Engineer: The target is a Myxococcia protein containing a chaperone DnaJ C-terminal domain: MEHDDEGARRRARPRREAQDADFDQTVKAADGSWLRVEGQDVFSDVRISFDRAMLGTVATVATIDGKAEVKVPPGTSSGKKLRLRGKGLPDRSGAGDHYITVQIDVPSELDDEAKKQLVQLVTHIRKRGHKD

The starting nanobody, numbered sequentially, is: QVQLQESGGGLVQAGGSLRLSCTTSGLTSSNYWISWFRQAPGEEREFVGAILRSSGYTDYADSVKGRFTISRDNAKNTFYLQMNSLKTEDTAVYYCAAADFTADDYGEGYDYWGQGTQVTVSS

Predicted starting complex, target first:
């Protein structure tokens, strides 16, 4: 379940002469990374390891003005969109929002012991069967 | 209703150790992410490390890995930051904070903050 919030914002982008129509609109976050822009809203991804997504964490993400901490509750799936209210681009009537898509990383390699423990975990989960 | 209070700060020589405490009240469930932050004058607040109340799973900033350890004492509702091999760069006010995963507001990651305790590391 997601919530909507609102607040204030700022905007900056590179200038190109007659070629503005050739590029998606972007702005820089405070850490120098690029955010995609749609209207007053901005978009980025946050990468979370699989264990943090399963157990829950709070991630720090870059915004236009600085940083924000974002809750990633236990059981968050890849592709979940999280809204940072008021962290988008400003105008006279307020700010748009910053939307963050969760991307989940898994380890690229596991040693044999890690594989064994993973199988035991999955077997346990399947045996209890259940979710909600 | 949730309240956090840090203690244990003080003056310590470089290479020394110090243990900070975060005493909590009002935690209603196991679904809290408890974090330590620090802030030196003129700098932005910096994540130090965290512990998941439910499992004891921890995470640390790279700058403190191997030197700092977070633990908990369920009987006392207290979380600890053990700081070893302290450096002058560790001088800061240290804060504890709690994120309640059952709250629906993602945009403010931490719902509760302590008032901070000063740590000063002299050379």
């Amino acid at each position: 379940m997601e919530h909507d919030d609102e607040g204030a914002r700022r905007r900056a982008r590179p200038r190109r002469e007659a070629q503005d129509a050739d590029f998606d609109q972007t702005v820089k976050a405070a850490d120098g990374s690029w955010l995609r822009v749609e209207g007053q809203d901005v978009f980025s991804d946050v990468r979370i390891s699989f264990d943090r997504a399963m157990l829950g964490t709070v991630a720090t993400v870059a915004t236009i003005d600085g940083k924000a901490e974002v809750k990633v509750p236990p059981g968050t799936s890849s592709g979940k969109k999280l809204r940072l209210r008021g962290k988008g681009l400003p105008d006279r009537s307020g700010a748009g929002d910053h939307y963050i898509t969760v991307q989940i990383d898994v380890p690229s390699e596991l040693d044999d012991e890690a594989k064994k423990q993973l199988v035991q975990l999955v077997t346990h989960i399947r045996k209890r069967g259940h979710k909600d | 209703q949730v309240q956090l209070q840090e203690s244990g700060g003080g003056l310590v020589q470089a290479g020394g150790s110090l243990r900070l405490s975060c005493t909590t009240s009002g935690l209603t469930s196991s679904n809290y992410w408890i974090s330590w932050f620090r802030q030196a004058p003129g700098e932005e607040r910096e994540f130090v490390g965290a512990i998941l109340r439910s499992s004891g799973y921890t995470d640390y900033a790279d700058s403190v890995k191997g030197r700092f350890t977070i633990s908990r004492d369920n009987a006392k509702n207290t979380f600890y930051l053990q700081m070893n091999s302290l450096k002058t760069e560790d001088t800061a006010v240290y804060y504890c904070a709690a994120a309640d995963f059952t709250a629906d507001d993602y945009g403010e990651g931490y719902d509760y903050w302590g008032q901070g305790t000063q740590v000063t590391v002299s050379s």

Analyst: However plausible, the structures and binding effects here are all computed, not measured.

Engineer: In the binder's CDR3, F101 rests against target G56, T57, P73 and P74, while G107 only grazes E69, R83 and L84. Does F101L/G107Y improve recognition?

Analyst: Yes, predicted recognition improves, and both substitutions are kept. L101 covers much the same patch. Y107 forms a backbone hydrogen bond with target K71 and lies against P73, L82 and R83, displacing binder Y106 from the first two. Its ring may fill that surface better, though either substitution could contribute.

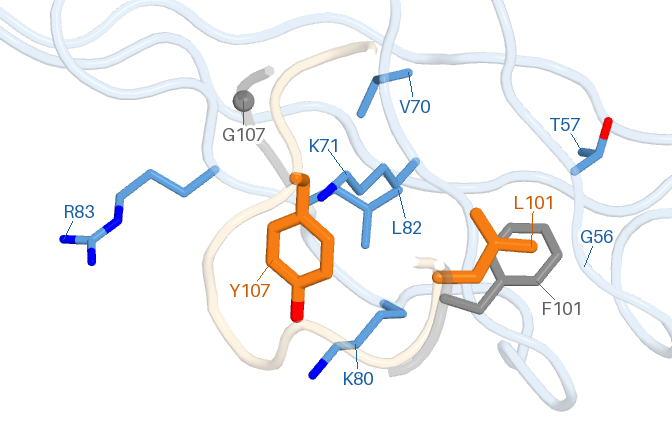
F101L/G107Y near target G56, T57, K71, L82 and R83, with old side chains gray, new ones orange and target residues blue. Dashes in these pictures mark polar contacts in a single prediction; the text counts only contacts that most of the models share.

Engineer: Binder Y106 now just brushes target K71. Would Y106D loosen the grip?

Analyst: No, the modelled grip tightens, making F101L/Y106D/G107Y the best design so far. D106 hydrogen-bonds to target R85's backbone, while binder D105 gains a salt bridge with R85 and a backbone hydrogen bond to R83. A small acid probably suits this arginine-rich strand.

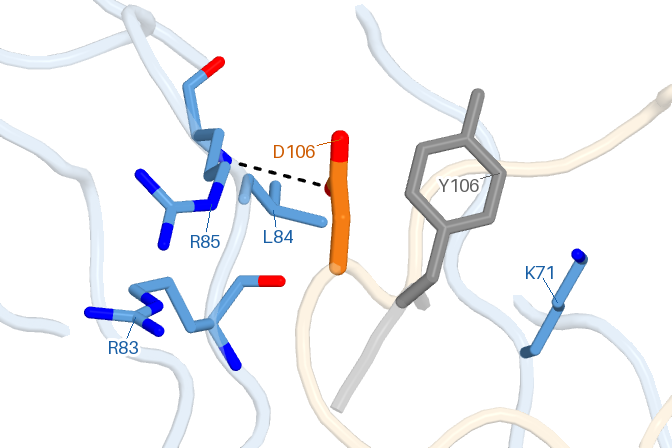
Y106D near target R83, L84 and R85.

Engineer: Y110, in CDR3, leans on target V58 and E69. Would binding suffer with Y110H?

Analyst: No, it is predicted to hold about steady, so tyrosine stays. Histidine hardly reaches either residue, suggesting those contacts add little.

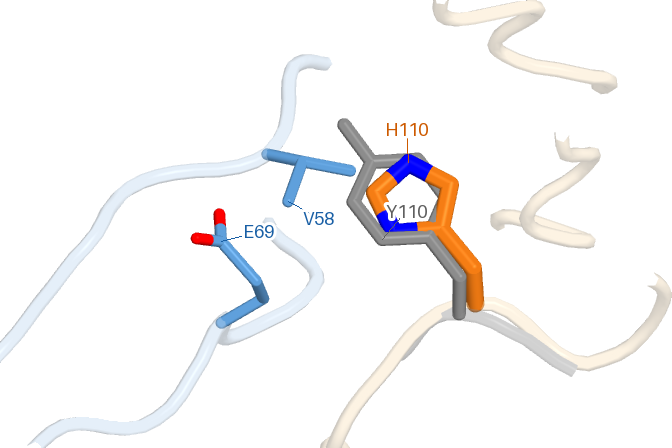
Y110H beside target V58 and E69.

Engineer: Binder L101 touches target G56, T57, K71 and P74. Y107 contacts K71, P73, L82 and R83, with backbone bonds to K71 and R83. Characterise the effect of L101F/Y107G.

Analyst: Unfavourable: computed binding suffers. F101 still finds its patch, but G107 keeps only the K71 backbone bond, and binder D105 loses both arginines. The tyrosine may steady the surrounding loop, though this double reversion cannot isolate that.

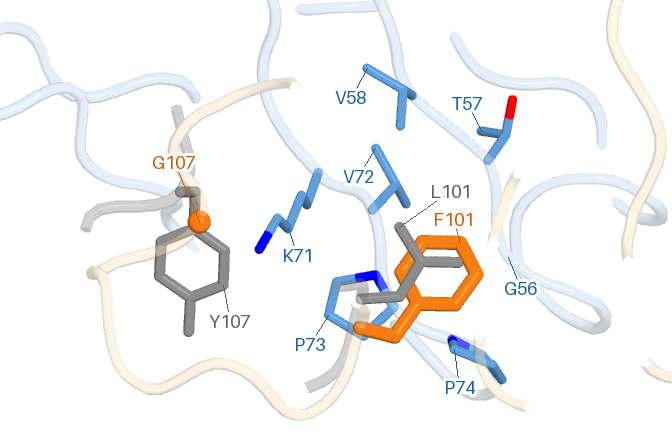
L101F/Y107G near target G56, T57, K71, P73 and P74.

Engineer: In CDR2, Y57 hydrogen-bonds to D51 and touches L55 on a target helix. Does Y57T hurt or help?

Analyst: Neither, by prediction, and it is not adopted. Threonine loses the bond and only skims L55, so these contacts seem dispensable.

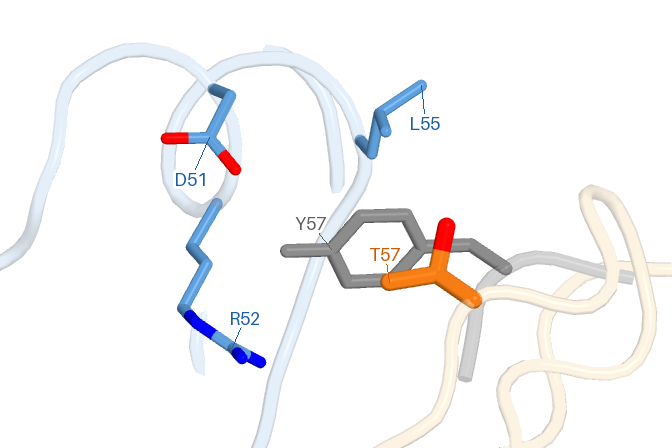
Y57T beside target D51, R52 and L55.

Engineer: Binder Y107 spans target K71, P73, L82 and R83, and Y110 meets V58 and E69. Will the target be bound less tightly after Y107L/Y110R?

Analyst: Yes, far less tightly in the model. L107 retains both backbone bonds but loses its packing against P73 and R83. R110 finds no stable partner, and binder D105 lets go of R83. Lost ring packing is a plausible cause, but the substitutions cannot be separated.

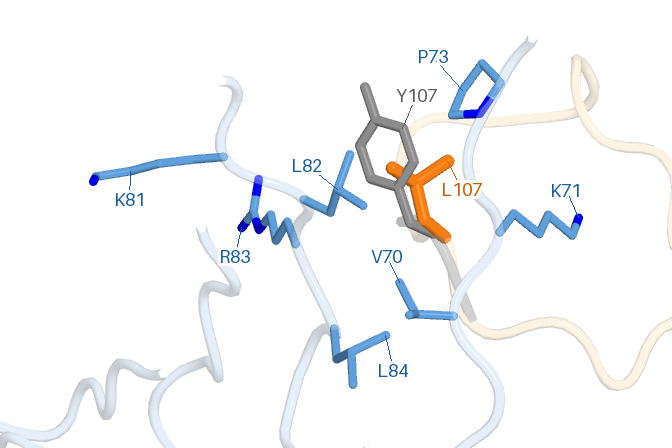
Y107L, from the Y107L/Y110R mutant, near target K71, P73, L82 and R83.

Engineer: Binder G109 pairs backbone to backbone with target E69, as Y107 does with K71 and R83. Does Y107M/G109N improve recognition?

Analyst: No, predicted recognition worsens sharply. No reliable binding arrangement emerges, so contacts cannot explain it. Position 109 may need glycine's small size or flexibility, but the tyrosine is gone too.

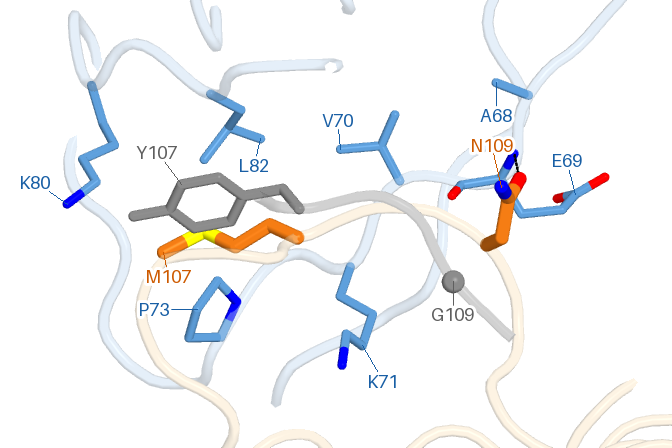
Y107M/G109N near target E69, K71, P73 and L82.

Engineer: Would Y107V alone, removing the binder's ring from target K71, P73, L82 and R83, loosen the grip?

Analyst: Yes, the computed grip loosens. Valine keeps both backbone bonds and touches target V70, L82 and R83, but misses P73, and binder D105 loses its backbone bond to R83. Hydrophobicity seems insufficient without the ring's reach.

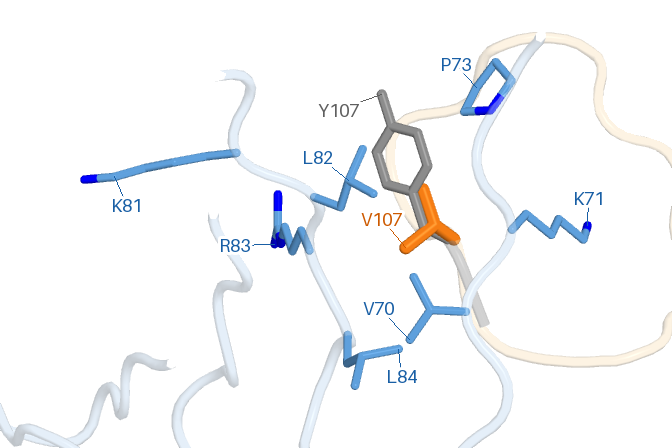
Y107V near target V70, P73, L82 and R83.

Engineer: Binder L101 nestles against target G56, T57, K71 and P74. Would binding suffer with L101S?

Analyst: Yes, predicted binding suffers badly. Serine retains only P74, and binder L52 loses target L55. It is probably too small and polar to cover this patch.

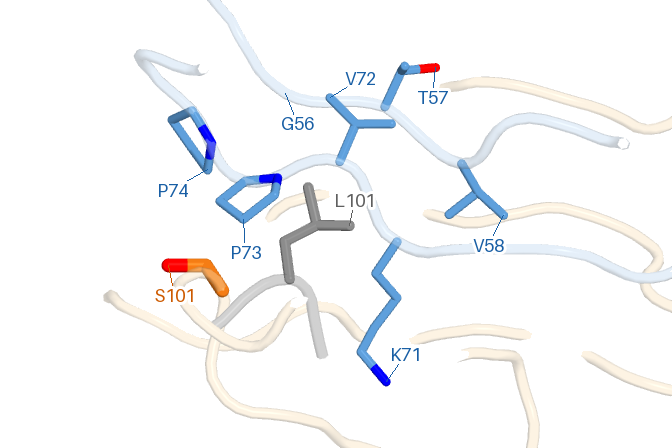
L101S near target G56, T57, K71 and P74.

Engineer: Binder D106 sits against target R85 and bonds to its backbone. Characterise the effect of D106W.

Analyst: Unfavourable in the model. Tryptophan lies against R83 and R85, and binder E108 picks up a bond to R85's backbone, but D105 loses its hydrogen bond and both salt bridges. Like the earlier tyrosine, a bulky ring here apparently supports that polar network less well than aspartate.

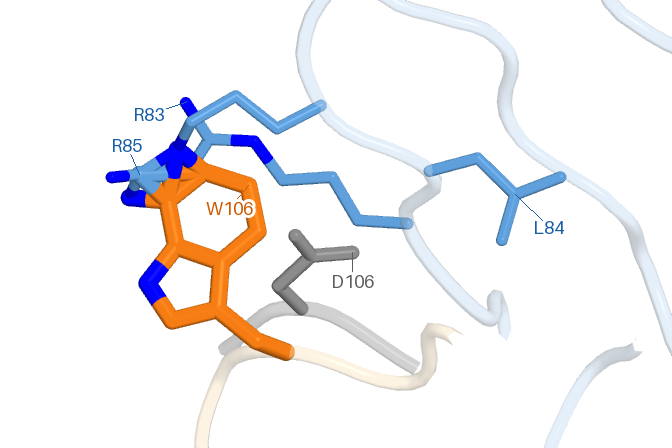
D106W beside target R83, L84 and R85.

Engineer: Given binder Y107's hold on target K71, P73, L82 and R83, does Y107I hurt or help?

Analyst: It is predicted to hurt. Isoleucine touches target L82, R83 and L84 but loses P73 and the R83 backbone bond, while binder D105 leaves both arginines. As with valine, a branched chain seems a poor stand-in for the ring.

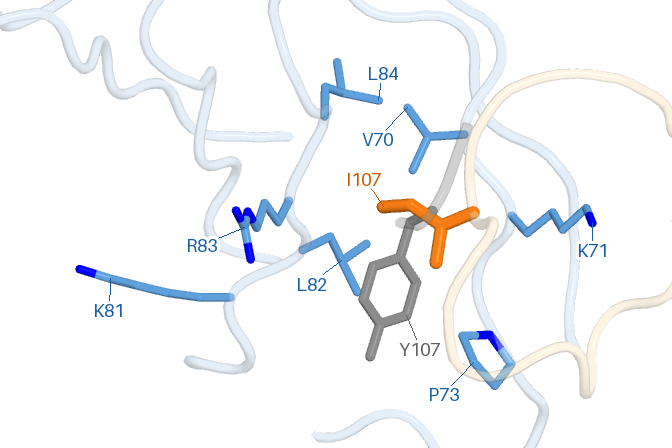
Y107I near target P73, L82, R83 and L84.

Engineer: D100, in CDR3, makes a backbone hydrogen bond to target K71. Will the target be bound less tightly after D100W?

Analyst: Yes, modelled binding is far weaker, with no trustworthy placement of the binder. Tryptophan may disturb the loop's shape, but there are no contacts to confirm that.

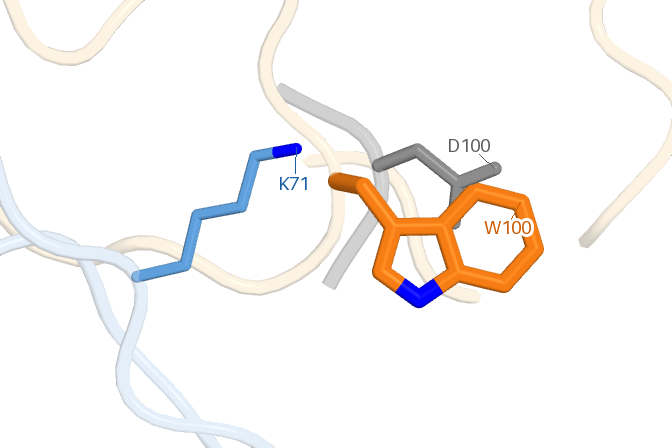
D100W laid onto the earlier design's pose beside target K71.

Engineer: Binder E108 forms a salt bridge with K87 in a target loop. Does E108R improve recognition?

Analyst: No, predicted recognition is essentially unaffected, and glutamate stays. Arginine rests against target L84 and K87. Either that packing offsets the lost bridge, or the bridge matters little.

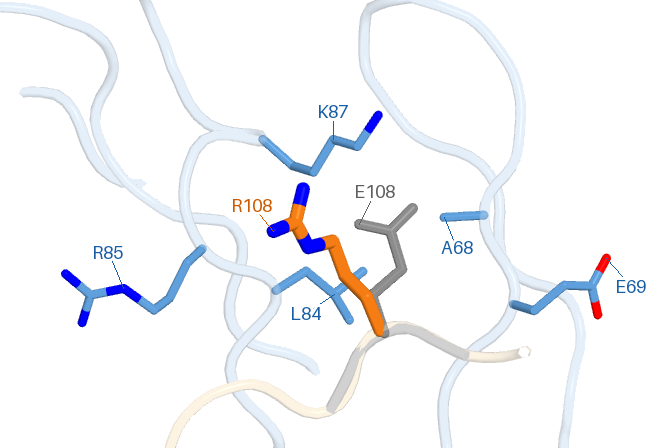
E108R near target L84 and K87.

Engineer: N31, in CDR1, lightly touches target P74. Would N31I loosen the grip?

Analyst: Yes, the computed grip loosens. Isoleucine makes no lasting contact. Binder W33 shifts from target T57 and V58 toward R52 and G56, and binder Y57 loses target D51. The cost looks indirect, perhaps from a rearranged CDR1.

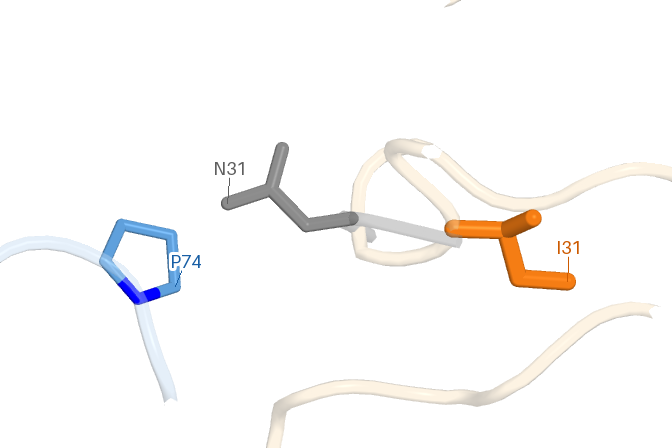
N31I beside target P74.

Engineer: Binder D105 bridges to target R83 and R85, while Y107 covers the surface around P73 and L82. Would binding suffer with D105E/Y107G?

Analyst: Yes, it is expected to suffer. E105 has no consistent partner, G107 keeps only its bond to target K71, and binder D106 loses its bond to R85. Glutamate's extra length cannot be singled out, since D105 also loses these arginines in L101F/Y107G.

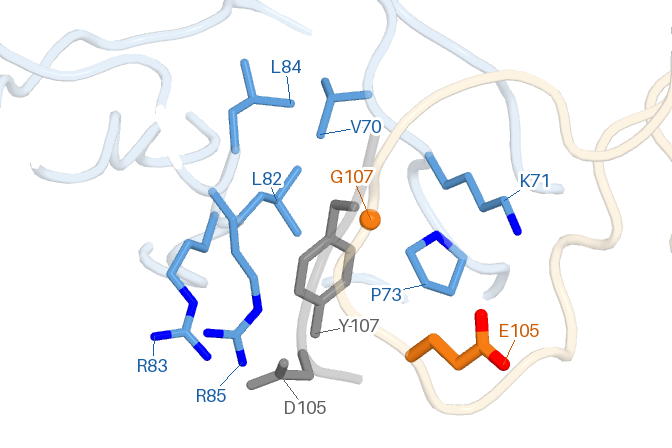
D105E/Y107G near target K71, L82, R83 and R85.

Engineer: Binder D105 engages target R83 and R85, and G109 pairs with E69's backbone. Characterise the effect of D105M/G109Y.

Analyst: Strongly unfavourable by prediction, with no dependable model of the complex. Lost charge, crowding at position 109, or both could be responsible.

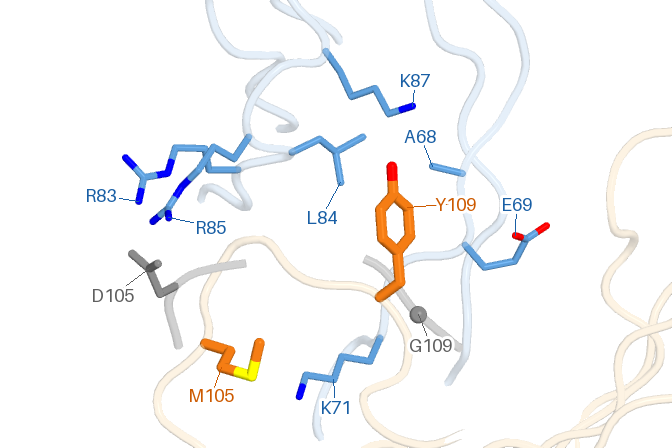
D105M/G109Y near target E69, R83 and R85.

Engineer: Binder D100 and Y107 both hydrogen-bond to target K71, and Y107 also lies against P73, L82 and R83. Does D100E/Y107G hurt or help?

Analyst: It hurts predicted binding greatly. Both K71 bonds survive, but the ring's packing disappears, binder A99 leaves K71, and D105 leaves R83. The drop exceeds that of the other Y107G mutants, hinting that position 100 prefers aspartate, though D100E never appears alone.

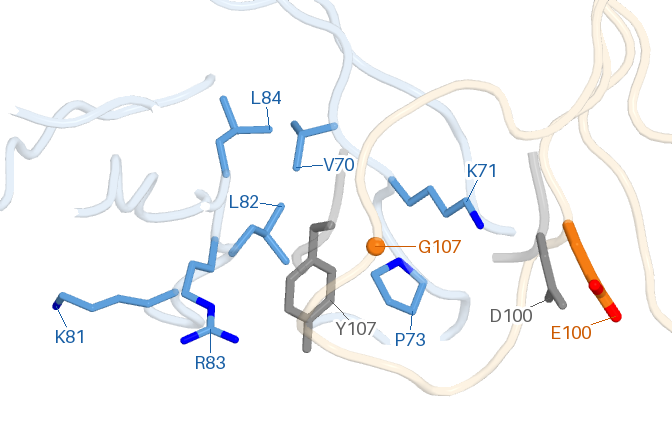
D100E/Y107G near target K71, P73, L82 and R83.

Engineer: Which design comes out best overall?

Analyst: F101L/Y106D/G107Y, which has a confidently modelled interface and is predicted to bind far better than the start: QVQLQESGGGLVQAGGSLRLSCTTSGLTSSNYWISWFRQAPGEEREFVGAILRSSGYTDYADSVKGRFTISRDNAKNTFYLQMNSLKTEDTAVYYCAAADLTADDDYEGYDYWGQGTQVTVSS

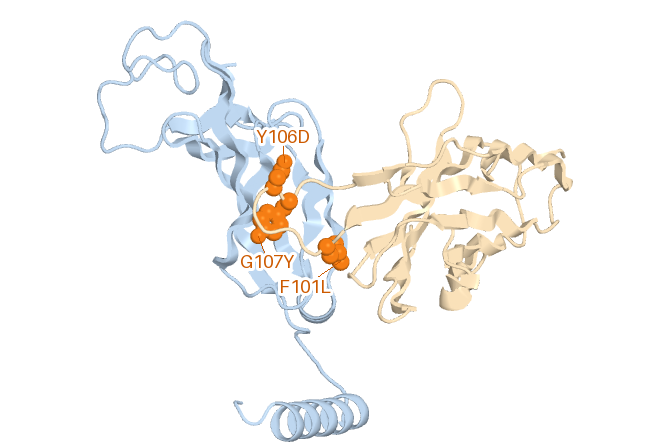
The final complex, with the target pale blue, the binder pale orange and the side chains changed by F101L/Y106D/G107Y as orange spheres.

Engineer: What does this target want from a binder?

Analyst: The predictions favour a CDR3 that pairs with the backbone of target strands at E69, K71 and R83. Binder position 107 does best with tyrosine spanning target P73 and L82, and 101 with a sizeable hydrophobe such as leucine against G56, T57 and P74. Aspartates at binder 105 and 106 suit target R83 and R85.

They also favour keeping binder N31, D100 and, less certainly, G109, whereas 57, 108 and 110 each tolerate the single substitution tried. They disfavour serine at 101, bulky aromatics at 100 or 106, and branched aliphatic chains in place of Y107.